# A minibinder for a Bacillota RNA pseudouridylate synthase

## The starting design

The design began as a 67-residue helical minibinder against an RNA pseudouridylate synthase from Bacillota, possibly one domain of that enzyme. Every structure and binding outcome described here was computed, not measured.

Target sequence: MVFAKTSKAASRLSDQVRRNAMERTYLAVVNEKPKQASSRLVNYLYKNRQKNKVSIVSEHHKEGKKAVLDYSVIASRDGLSLLSVKLQTGRPHQIRVQLAGIGTSIWGDQKYGAQYSKVGQQIALWANSLTISHPVQKTPISVASPLPEAYPWNIW

Starting binder: QSPEELKKLLKELMKLAHKYNLREDNEEKFEKYFKEGKKAFKKAGFDVGDEELRKFLKDFVKMNVNV

Here is the predicted structure of the unmutated complex.
Amino acid sequence: MVFAKTSKAASRLSDQVRRNAMERTYLAVVNEKPKQASSRLVNYLYKNRQKNKVSIVSEHHKEGKKAVLDYSVIASRDGLSLLSVKLQTGRPHQIRVQLAGIGTSIWGDQKYGAQYSKVGQQIALWANSLTISHPVQKTPISVASPLPEAYPWNIW
Amino acid sequence: QSPEELKKLLKELMKLAHKYNLREDNEEKFEKYFKEGKKAFKKAGFDVGDEELRKFLKDFVKMNVNV
């Protein structure tokens, strides 16, 4: 059956996505400047499903999930900073919550950075590059996306 | 499916995810994403059933966009 071959390749791609076997980098524009030019953030995250909101909880929390990312400040200006972010884990709202947790919420994030944000602003978080293994050939495939040309992406 | 065609597919899926602002759950926006994503999959040489494709695209968005 033709679907069996194509479905298997699609299933292998899905497995890579769920296994966190991809290398992923993001760019984020945040409010303020982190105290450190680069750091590894390790937190435990809990998702409140009724509020669709994620919070940082104790490592002893029974339902908390470990979340790890590394960031580096690329540039700072006009009260904003451009960060490069690499994920080791992929928890819901992970980048948004962890960056807010160090006082540098993402620009346009109404949920975790309301004091800096206005309704209608788009969250300034962009998947910069993604690397996967080809589902058949097993060779690495990397893609990169150009940044949006709108504020706050266009000031750097 | 060549590496180049898979690369174009992944670029298109990310572009579409940003176009429809899939950072929050929204079934209406996801359905628009699915319809365009299906066209991209066929262009890349994948012949995948709708339910399997929906599962893949939901996982893809969850792990790579809704972070």
């Amino acid at each position: 059956m033709v679907f069996a071959k194509t479905s298997k390749a699609a299933s292998r791609l899905s497995d890579q996505v769920r296994r966190n076997a991809m290398e992923r980098t993001y760019l984020a524009v945040v409010n303020e400047k982190p105290k450190q030019a680069s750091s590894r953030l390790v937190n435990y995250l809990y998702k409140n499903r009724q509020k669709n909101k994620v919070s940082i909880v104790s490592e002893h929390h029974k339902e908390g999930k470990k979340a790890v990312l590394d960031y580096s400040v690329i540039a700072s200006r006009d009260g904003l900073s451009l960060l490069s972010v690499k994920l080791q884990t992929g928890r819901p709202h992970q980048i948004r919550v962890q960056l807010a947790g160090i006082g540098t919420s993402i620009w346009g994030d109404q949920k975790y950075g309301a004091q800096y944000s206005k309704v209608g602003q788009q969250i300034a978080l962009w998947a910069n590059s993604l690397t996967i293994s080809h589902p058949v050939q097993k060779t690495p495939i990397s893609v990169a996306s150009p940044l949006p040309e709108a504020y706050p992406w266009n000031i750097w | 499916q060549s590496p180049e065609e898979l690369k174009k597919l992944l670029k298109e899926l990310m572009k579409l995810a940003h176009k429809y602002n899939l950072r929050e759950d929204n079934e209406e926006k996801f359905e628009k994403y699915f319809k365009e994503g299906k066209k991209a999959f066929k262009k890349a040489g994948f012949d995948v059933g709708d339910e399997e494709l929906r599962k893949f695209l939901k996982d893809f968005v969850k792990m790579n966009v809704n972070v």

The binder's helix 1 lay along target strand residues I132, I141 and V143 and reached W126. The following loop met the target's I123 and R96. Binder F46 and helix 3 covered the target helix spanning T6 to R18, while the terminal V67 nestled among target Y26, L87 and I95. Each step was compared with the baseline, the best design up to then.

## Hydrophobic contacts and their polar edges

Step 1 changed L to F at position 10, H to W at 18 and M to N at 63. The old residues touched target I132 and V143, W126, and V17 and R24, respectively. The set was predicted to be harmless, and the baseline stayed. Binder F10 additionally reached target L13 and M22, W18 reached P148 and W153, and N63 hydrogen-bonded to the V17 backbone. Losses elsewhere, including a salt bridge to target R18, may have offset these additions.

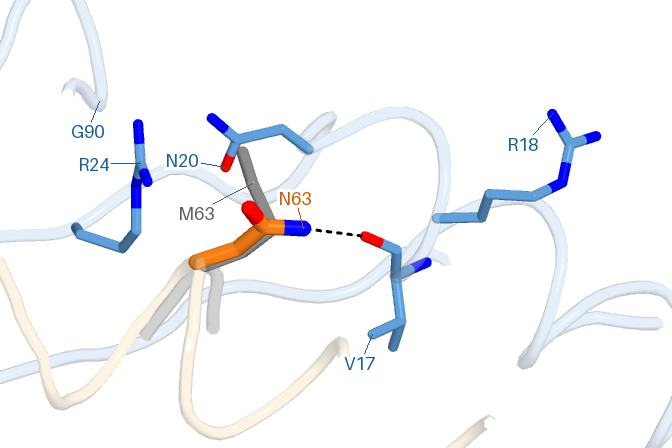
M to N at position 63 near target V17, N20 and R24, with the old side chain gray, the new one orange and target residues blue. Here and below, any dashes link polar atoms that lie close in one sampled model; the discussion ignores those that don't recur across predictions.

Step 2 combined K to F at position 7, L to R at 10, and F to W at both 46 and 56. The first two had rested against target V143 and its neighbours, the phenylalanines against the helix from T6 to S14. A large predicted loss ruled the set out. The binder could not be placed reliably; burying a charge at position 10 was one plausible cause.

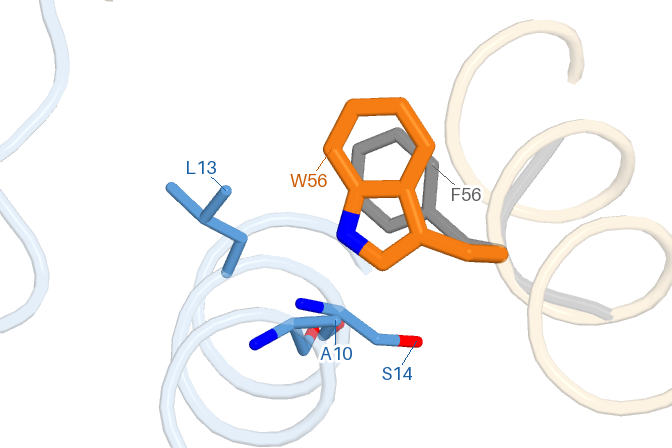
F to W at position 56, overlaid on the earlier design's pose, with target A10, L13 and S14.

Step 3 made E to D at position 24, F to H at 60 and V to I at 67. Binder E24 had paired with target R96, F60 lay on L130, and V67 sat against Y26, L87 and I95. These mutations were expected to reduce affinity sharply and were dropped. No dependable binding arrangement emerged. A more polar ring at 60 or crowding at 67 may have been responsible.

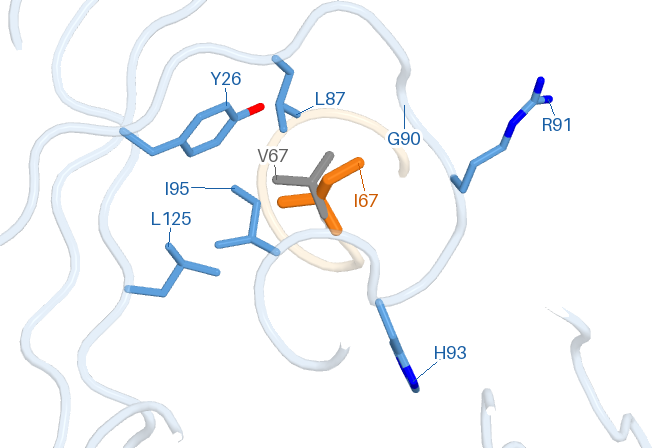
V to I at position 67 among target Y26, L87 and I95.

Step 4 introduced P to R at position 3, K to F at 11 and D to Q at 47. These had touched target H134, Q137 and I141; V143; and F3 and T6, respectively. Predicted affinity hardly moved, so the baseline stood. Binder R3 hydrogen-bonded to target T139 and the P140 backbone, F11 shifted to S145 and P146, and Q47 kept only F3, apparently an even exchange.

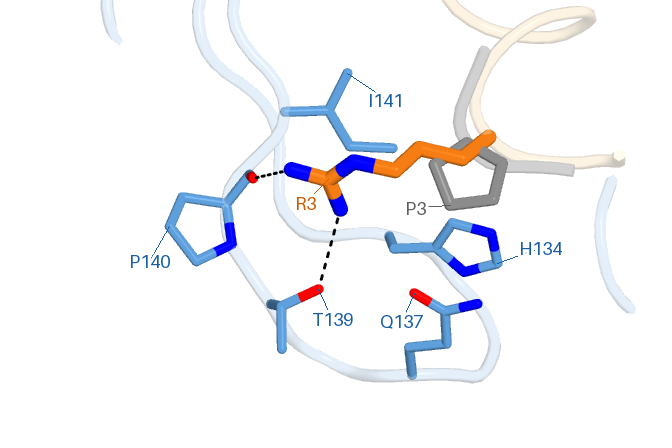
P to R at position 3 beside target T139, P140 and I141.

Step 5 tried L to H at position 10, E to R at 24 and M to L at 63, residues that had contacted target I132 and V143, R96 and N52, and V17 and R24, respectively. The combination was predicted to be very harmful and was discarded. The binder's placement became uncertain. Histidine may have suited the greasy patch poorly, and arginine could have repelled target R96.

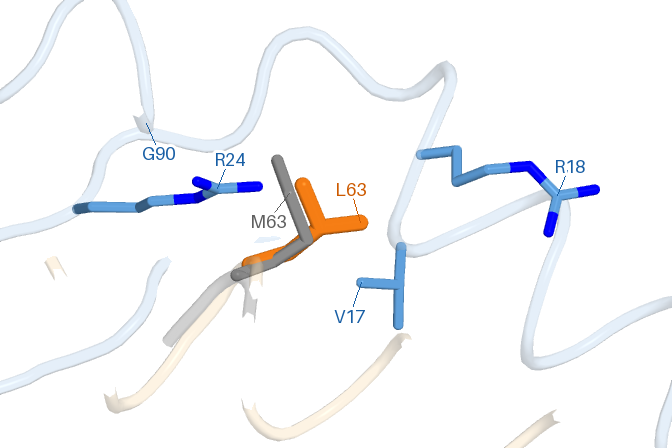
M to L at position 63 near target V17, R18 and R24.

## Helix 1 and the surface around target W126

Step 6 changed K to H at position 15, H to N at 18 and V to K at 48. Binder K15 had no stable partner, H18 leaned on target W126, and V48 grazed A10. The result was a large predicted gain and a new baseline. Binder H15 and N18 both hydrogen-bonded to target S145, N18 also bonded to the A127 backbone, and K48 settled against A10. An asparagine amide can both donate and accept hydrogen bonds, which probably suited this strand edge, although no mutation was tested alone.

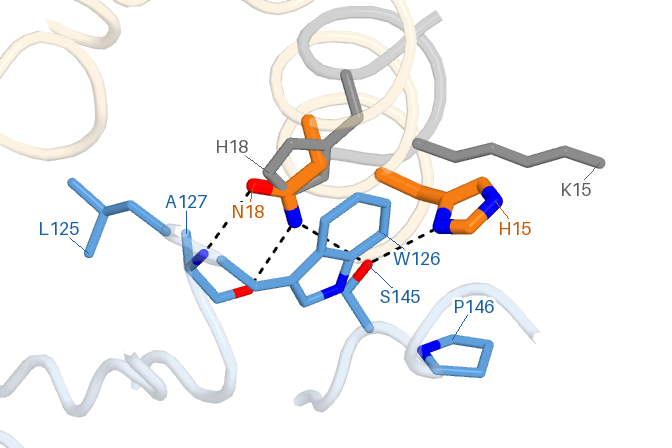
H to N at position 18 and K to H at 15, with target W126, A127, S145 and P146.

Step 7 made Q to D at position 1, E to L at 24 and F to D at 60. The originals supplied a backbone hydrogen bond to target H134, the R96 salt bridge and packing on L130. Affinity was expected to fall steeply, and the set was rejected. Binder D1 only brushed the target, L24 had no lasting contact, and D60 paired with target R24. That new ion pair seemingly could not replace the lost packing and salt bridge.

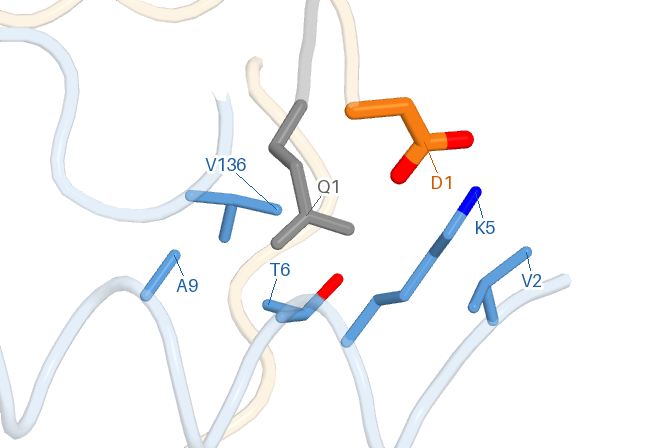
Q to D at position 1 near target K5, T6 and A9.

Step 8 was a single mutation, M to L at position 14, where methionine touched target A127, S129, V143, A144 and S145. It was predicted to be helpful and joined the baseline. Leucine kept only A127, S129 and S145, so the contacts did not explain the gain. Its lower flexibility may have reduced the cost of binding.

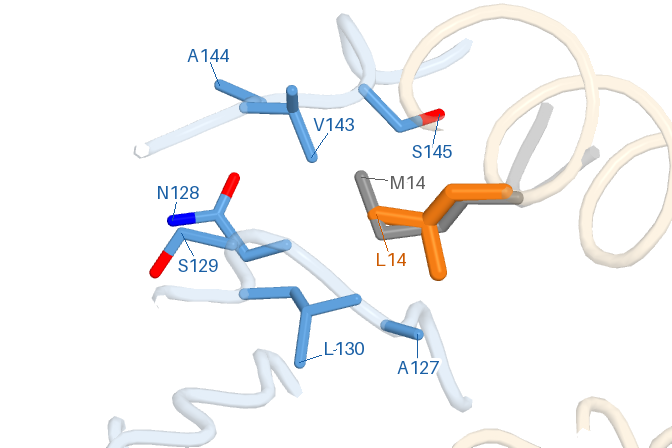
M to L at position 14 beside target A127, S129 and S145.

Step 9 combined N to D at position 18, D to S at 25, E to D at 52 and M to L at 63. Binder N18 had bonded to target Q122, A127 and S145, D25 to N52, and M63 to R24 through its backbone; E52 had no regular partner. A large predicted loss left the baseline in place. Binder D18 kept only W126, S25 lost its bond, and L14 lost its packing, although L63 touched V17. Aspartate lacks the amide's hydrogen-bond donor, a likely contributor.

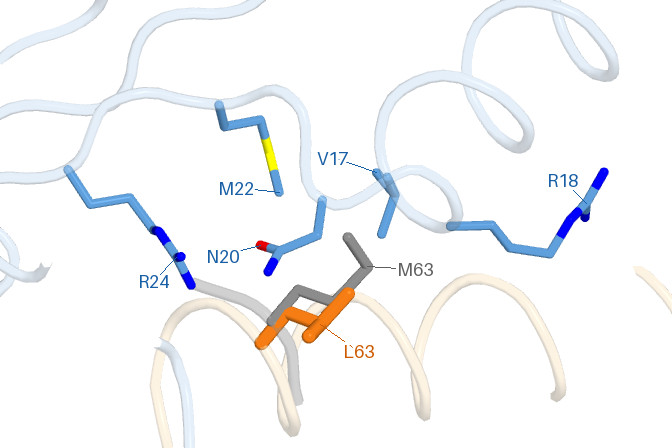
M to L at position 63 with target V17, M22 and R24.

Step 10 tried L to M at position 9, N to Y at 18 and F to L at 60. Binder L9 had no consistent contact, N18 held its bonds to target A127 and S145, and F60 covered V17 and L130. This was predicted to be strongly harmful and was not kept. Binder Y18 lost both those bonds, L60 traded L130 for M22, and M9 skimmed L13. Either lost interaction could have mattered.

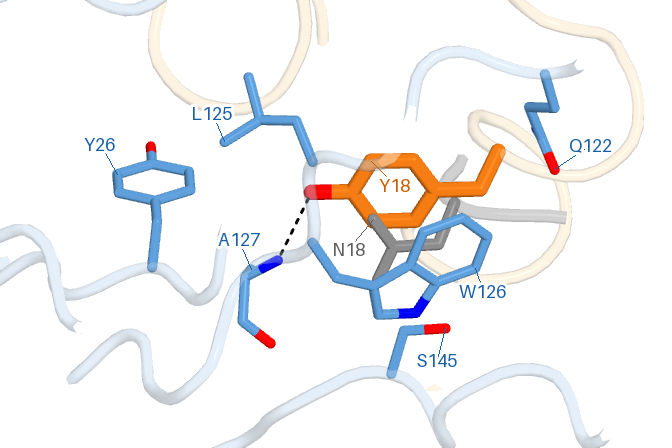
N to Y at position 18 near target W126, A127 and S145.

## The first loop and helix 3

Step 11 changed E to R at position 5, R to F at 23 and N to V at 64. Binder E5 had no fixed partner, R23 contacted target L125 and R96, and N64 touched R24 and Y26. The set was expected to enhance affinity and became the baseline. Binder F23 packed against target Y26, L125, W126 and A127, V64 met M22, and R5 stayed unengaged. The phenyl ring probably suited this hydrophobic patch better than a charged group, though it was not tested separately.

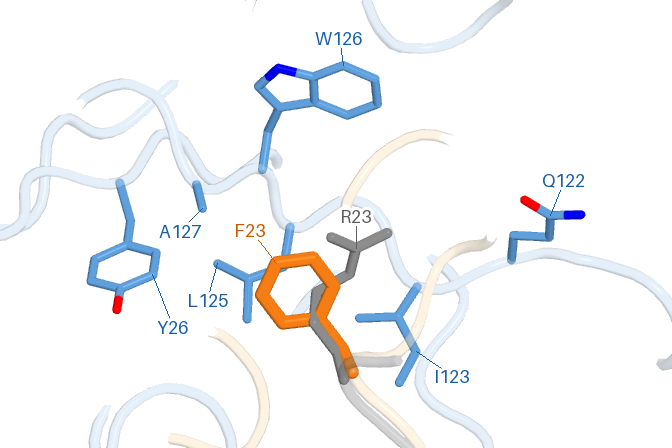
R to F at position 23 among target Y26, L125, W126 and A127.

Step 12 introduced K to R at position 7, K to G at 11, M to R at 63 and V to F at 65. Binder K7 had touched target I141 and V143, K11 V143 and A144, and M63 V17, N20 and R24; V65 had no steady partner. A predicted gain carried all four forward. Binder R63 hydrogen-bonded to the backbones of target V17 and R18, and F65 reached A127. Together these may have outweighed the contacts shed at positions 7 and 11.

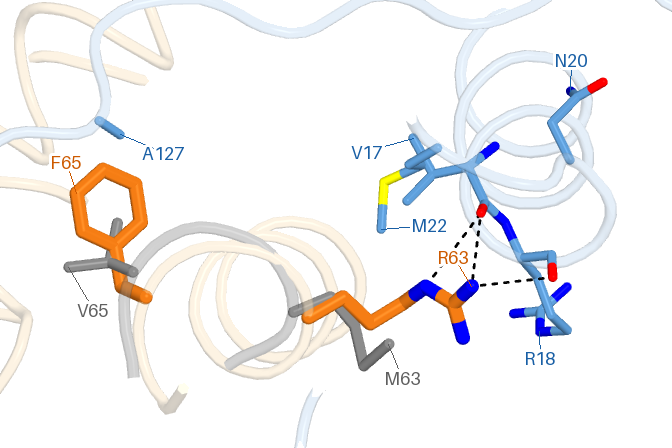
M to R at position 63 and V to F at 65, with target V17, R18, M22 and A127.

Step 13 made H to Q at position 15, E to D at 24 and D to L at 25. Binder H15 had contacted target S145 and P146, E24 R96 and I123, and D25 nothing consistently. The mutations were predicted to be harmless but were not adopted. Binder Q15 preserved the S145 bond, D24 kept only I123, and L25 found no partner. The R96 salt bridge thus looked dispensable here, perhaps because the repulsion from target D109 went with it.

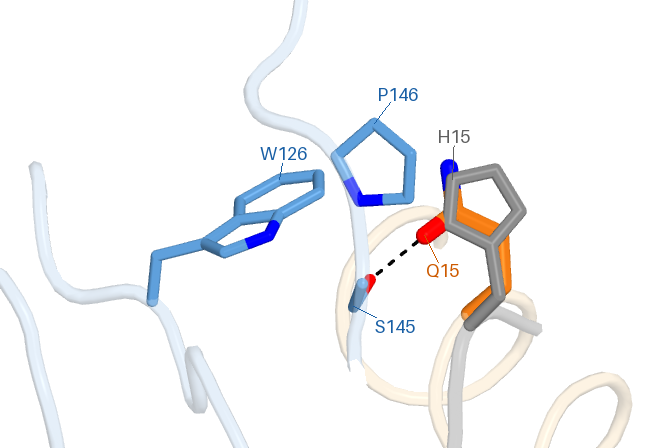
H to Q at position 15 beside target W126, S145 and P146.

## Binder positions 6 and 63

Step 14 combined L to I at position 6, H to Q at 15 and R to E at 63. The old residues touched target L13 and I141, S145 and P146, and V17, R18, M22 and R24, respectively. No appreciable change was predicted, and the baseline remained. Binder I6 added target H134 and P135, Q15 kept S145, and E63 lost the bonds to V17 and R18. Either those bonds mattered little or the added packing compensated.

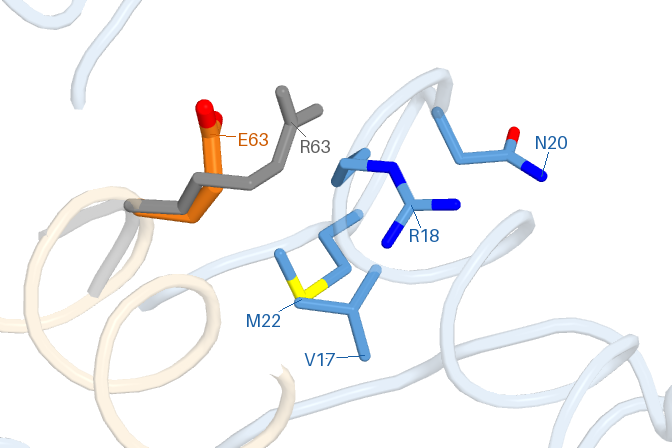
R to E at position 63 near target V17, R18 and M22.

Step 15 tried L to V at position 6, N to G at 18, K to R at 29 and R to E at 63. Binder L6 lay on target L13 and I141, N18 bonded to A127 and S145, K29 grazed Q122, and R63 bonded to V17 and R18. The set was expected to reduce affinity greatly and was abandoned. Binder V6 lost L13, R29 made no stable contact, and G18 and E63 lost those bonds. Since E63 had been tolerated earlier, suspicion fell mainly on glycine, which also destabilizes helices.

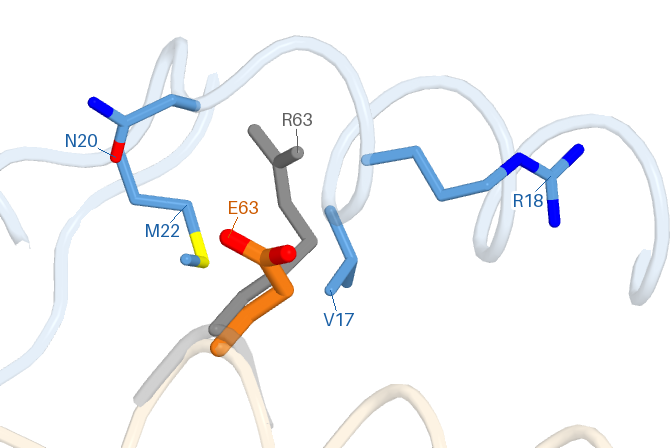
R to E at position 63 with target V17, R18, N20 and M22.

Step 16 changed L to Y at position 6, R to H at 7, F to L at 23 and R to K at 63. Binder L6 and R7 had shared target I141, F23 covered the W126 patch, and R63 gripped V17 and R18. This was predicted to be harmful, and the baseline held. Binder H7 gained target V143 and S142, but Y6 touched only P135, L23 lost Y26, W126 and A127, and K63 kept only its backbone bond to R24. Reduced hydrophobic packing was a likely cause.

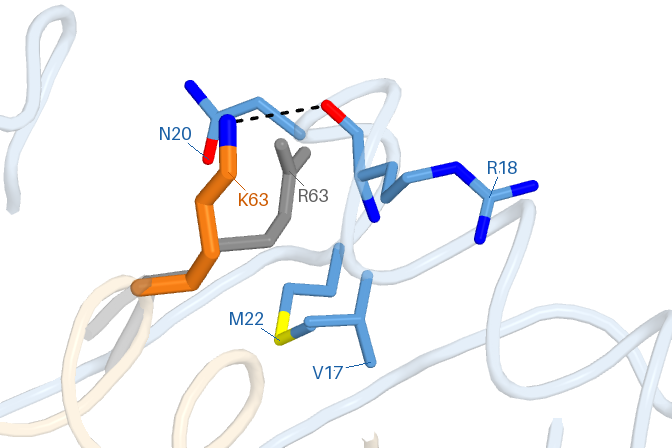
R to K at position 63 beside target V17, R18 and M22.

## What the target wants from a binder

The best design came from step 12 and carried the mutations of steps 6, 8, 11 and 12. It had a confidently modelled interface and a large predicted gain over the start.

Final binder: QSPERLRKLLGELLHLANKYNLFEDNEEKFEKYFKEGKKAFKKAGFDKGDEELRKFLKDFVKRVFNV

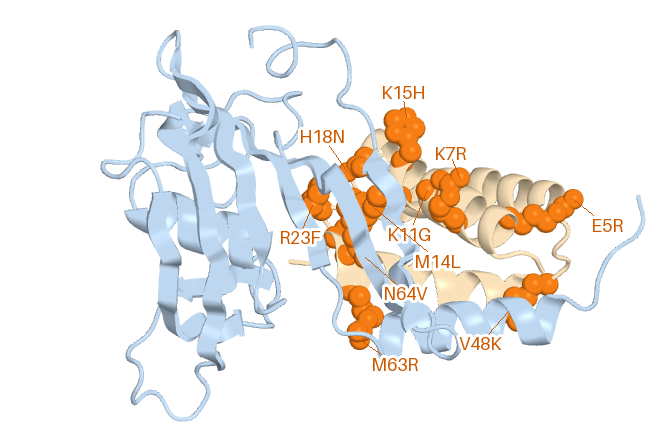
The whole final complex, with the target pale blue, the binder pale orange and side chains that differ from the start as orange spheres.

The predictions favored hydrophobic binder residues along the target's strands: leucine or isoleucine at 6, leucine or phenylalanine at 10, and leucine at 14, the only mutation tested alone. They favored asparagine at 18 for target A127 and S145, histidine or glutamine at 15 for S145, and phenylalanine at 23 for the Y26 and W126 patch. Binder F46 and F56 on the target helix, F60 on L130 and V67 beside I95 completed the favored interface, with F65 on A127. Position 63 was more permissive: arginine bonded to the target backbone, but glutamate was tolerated in one combination.

The predictions argued against polar or charged residues at binder position 10, replacing F60, exchanging N18 for aspartate, tyrosine or glycine, and losing the acid at 24. Each warning came from combined mutations, so individual blame remained uncertain.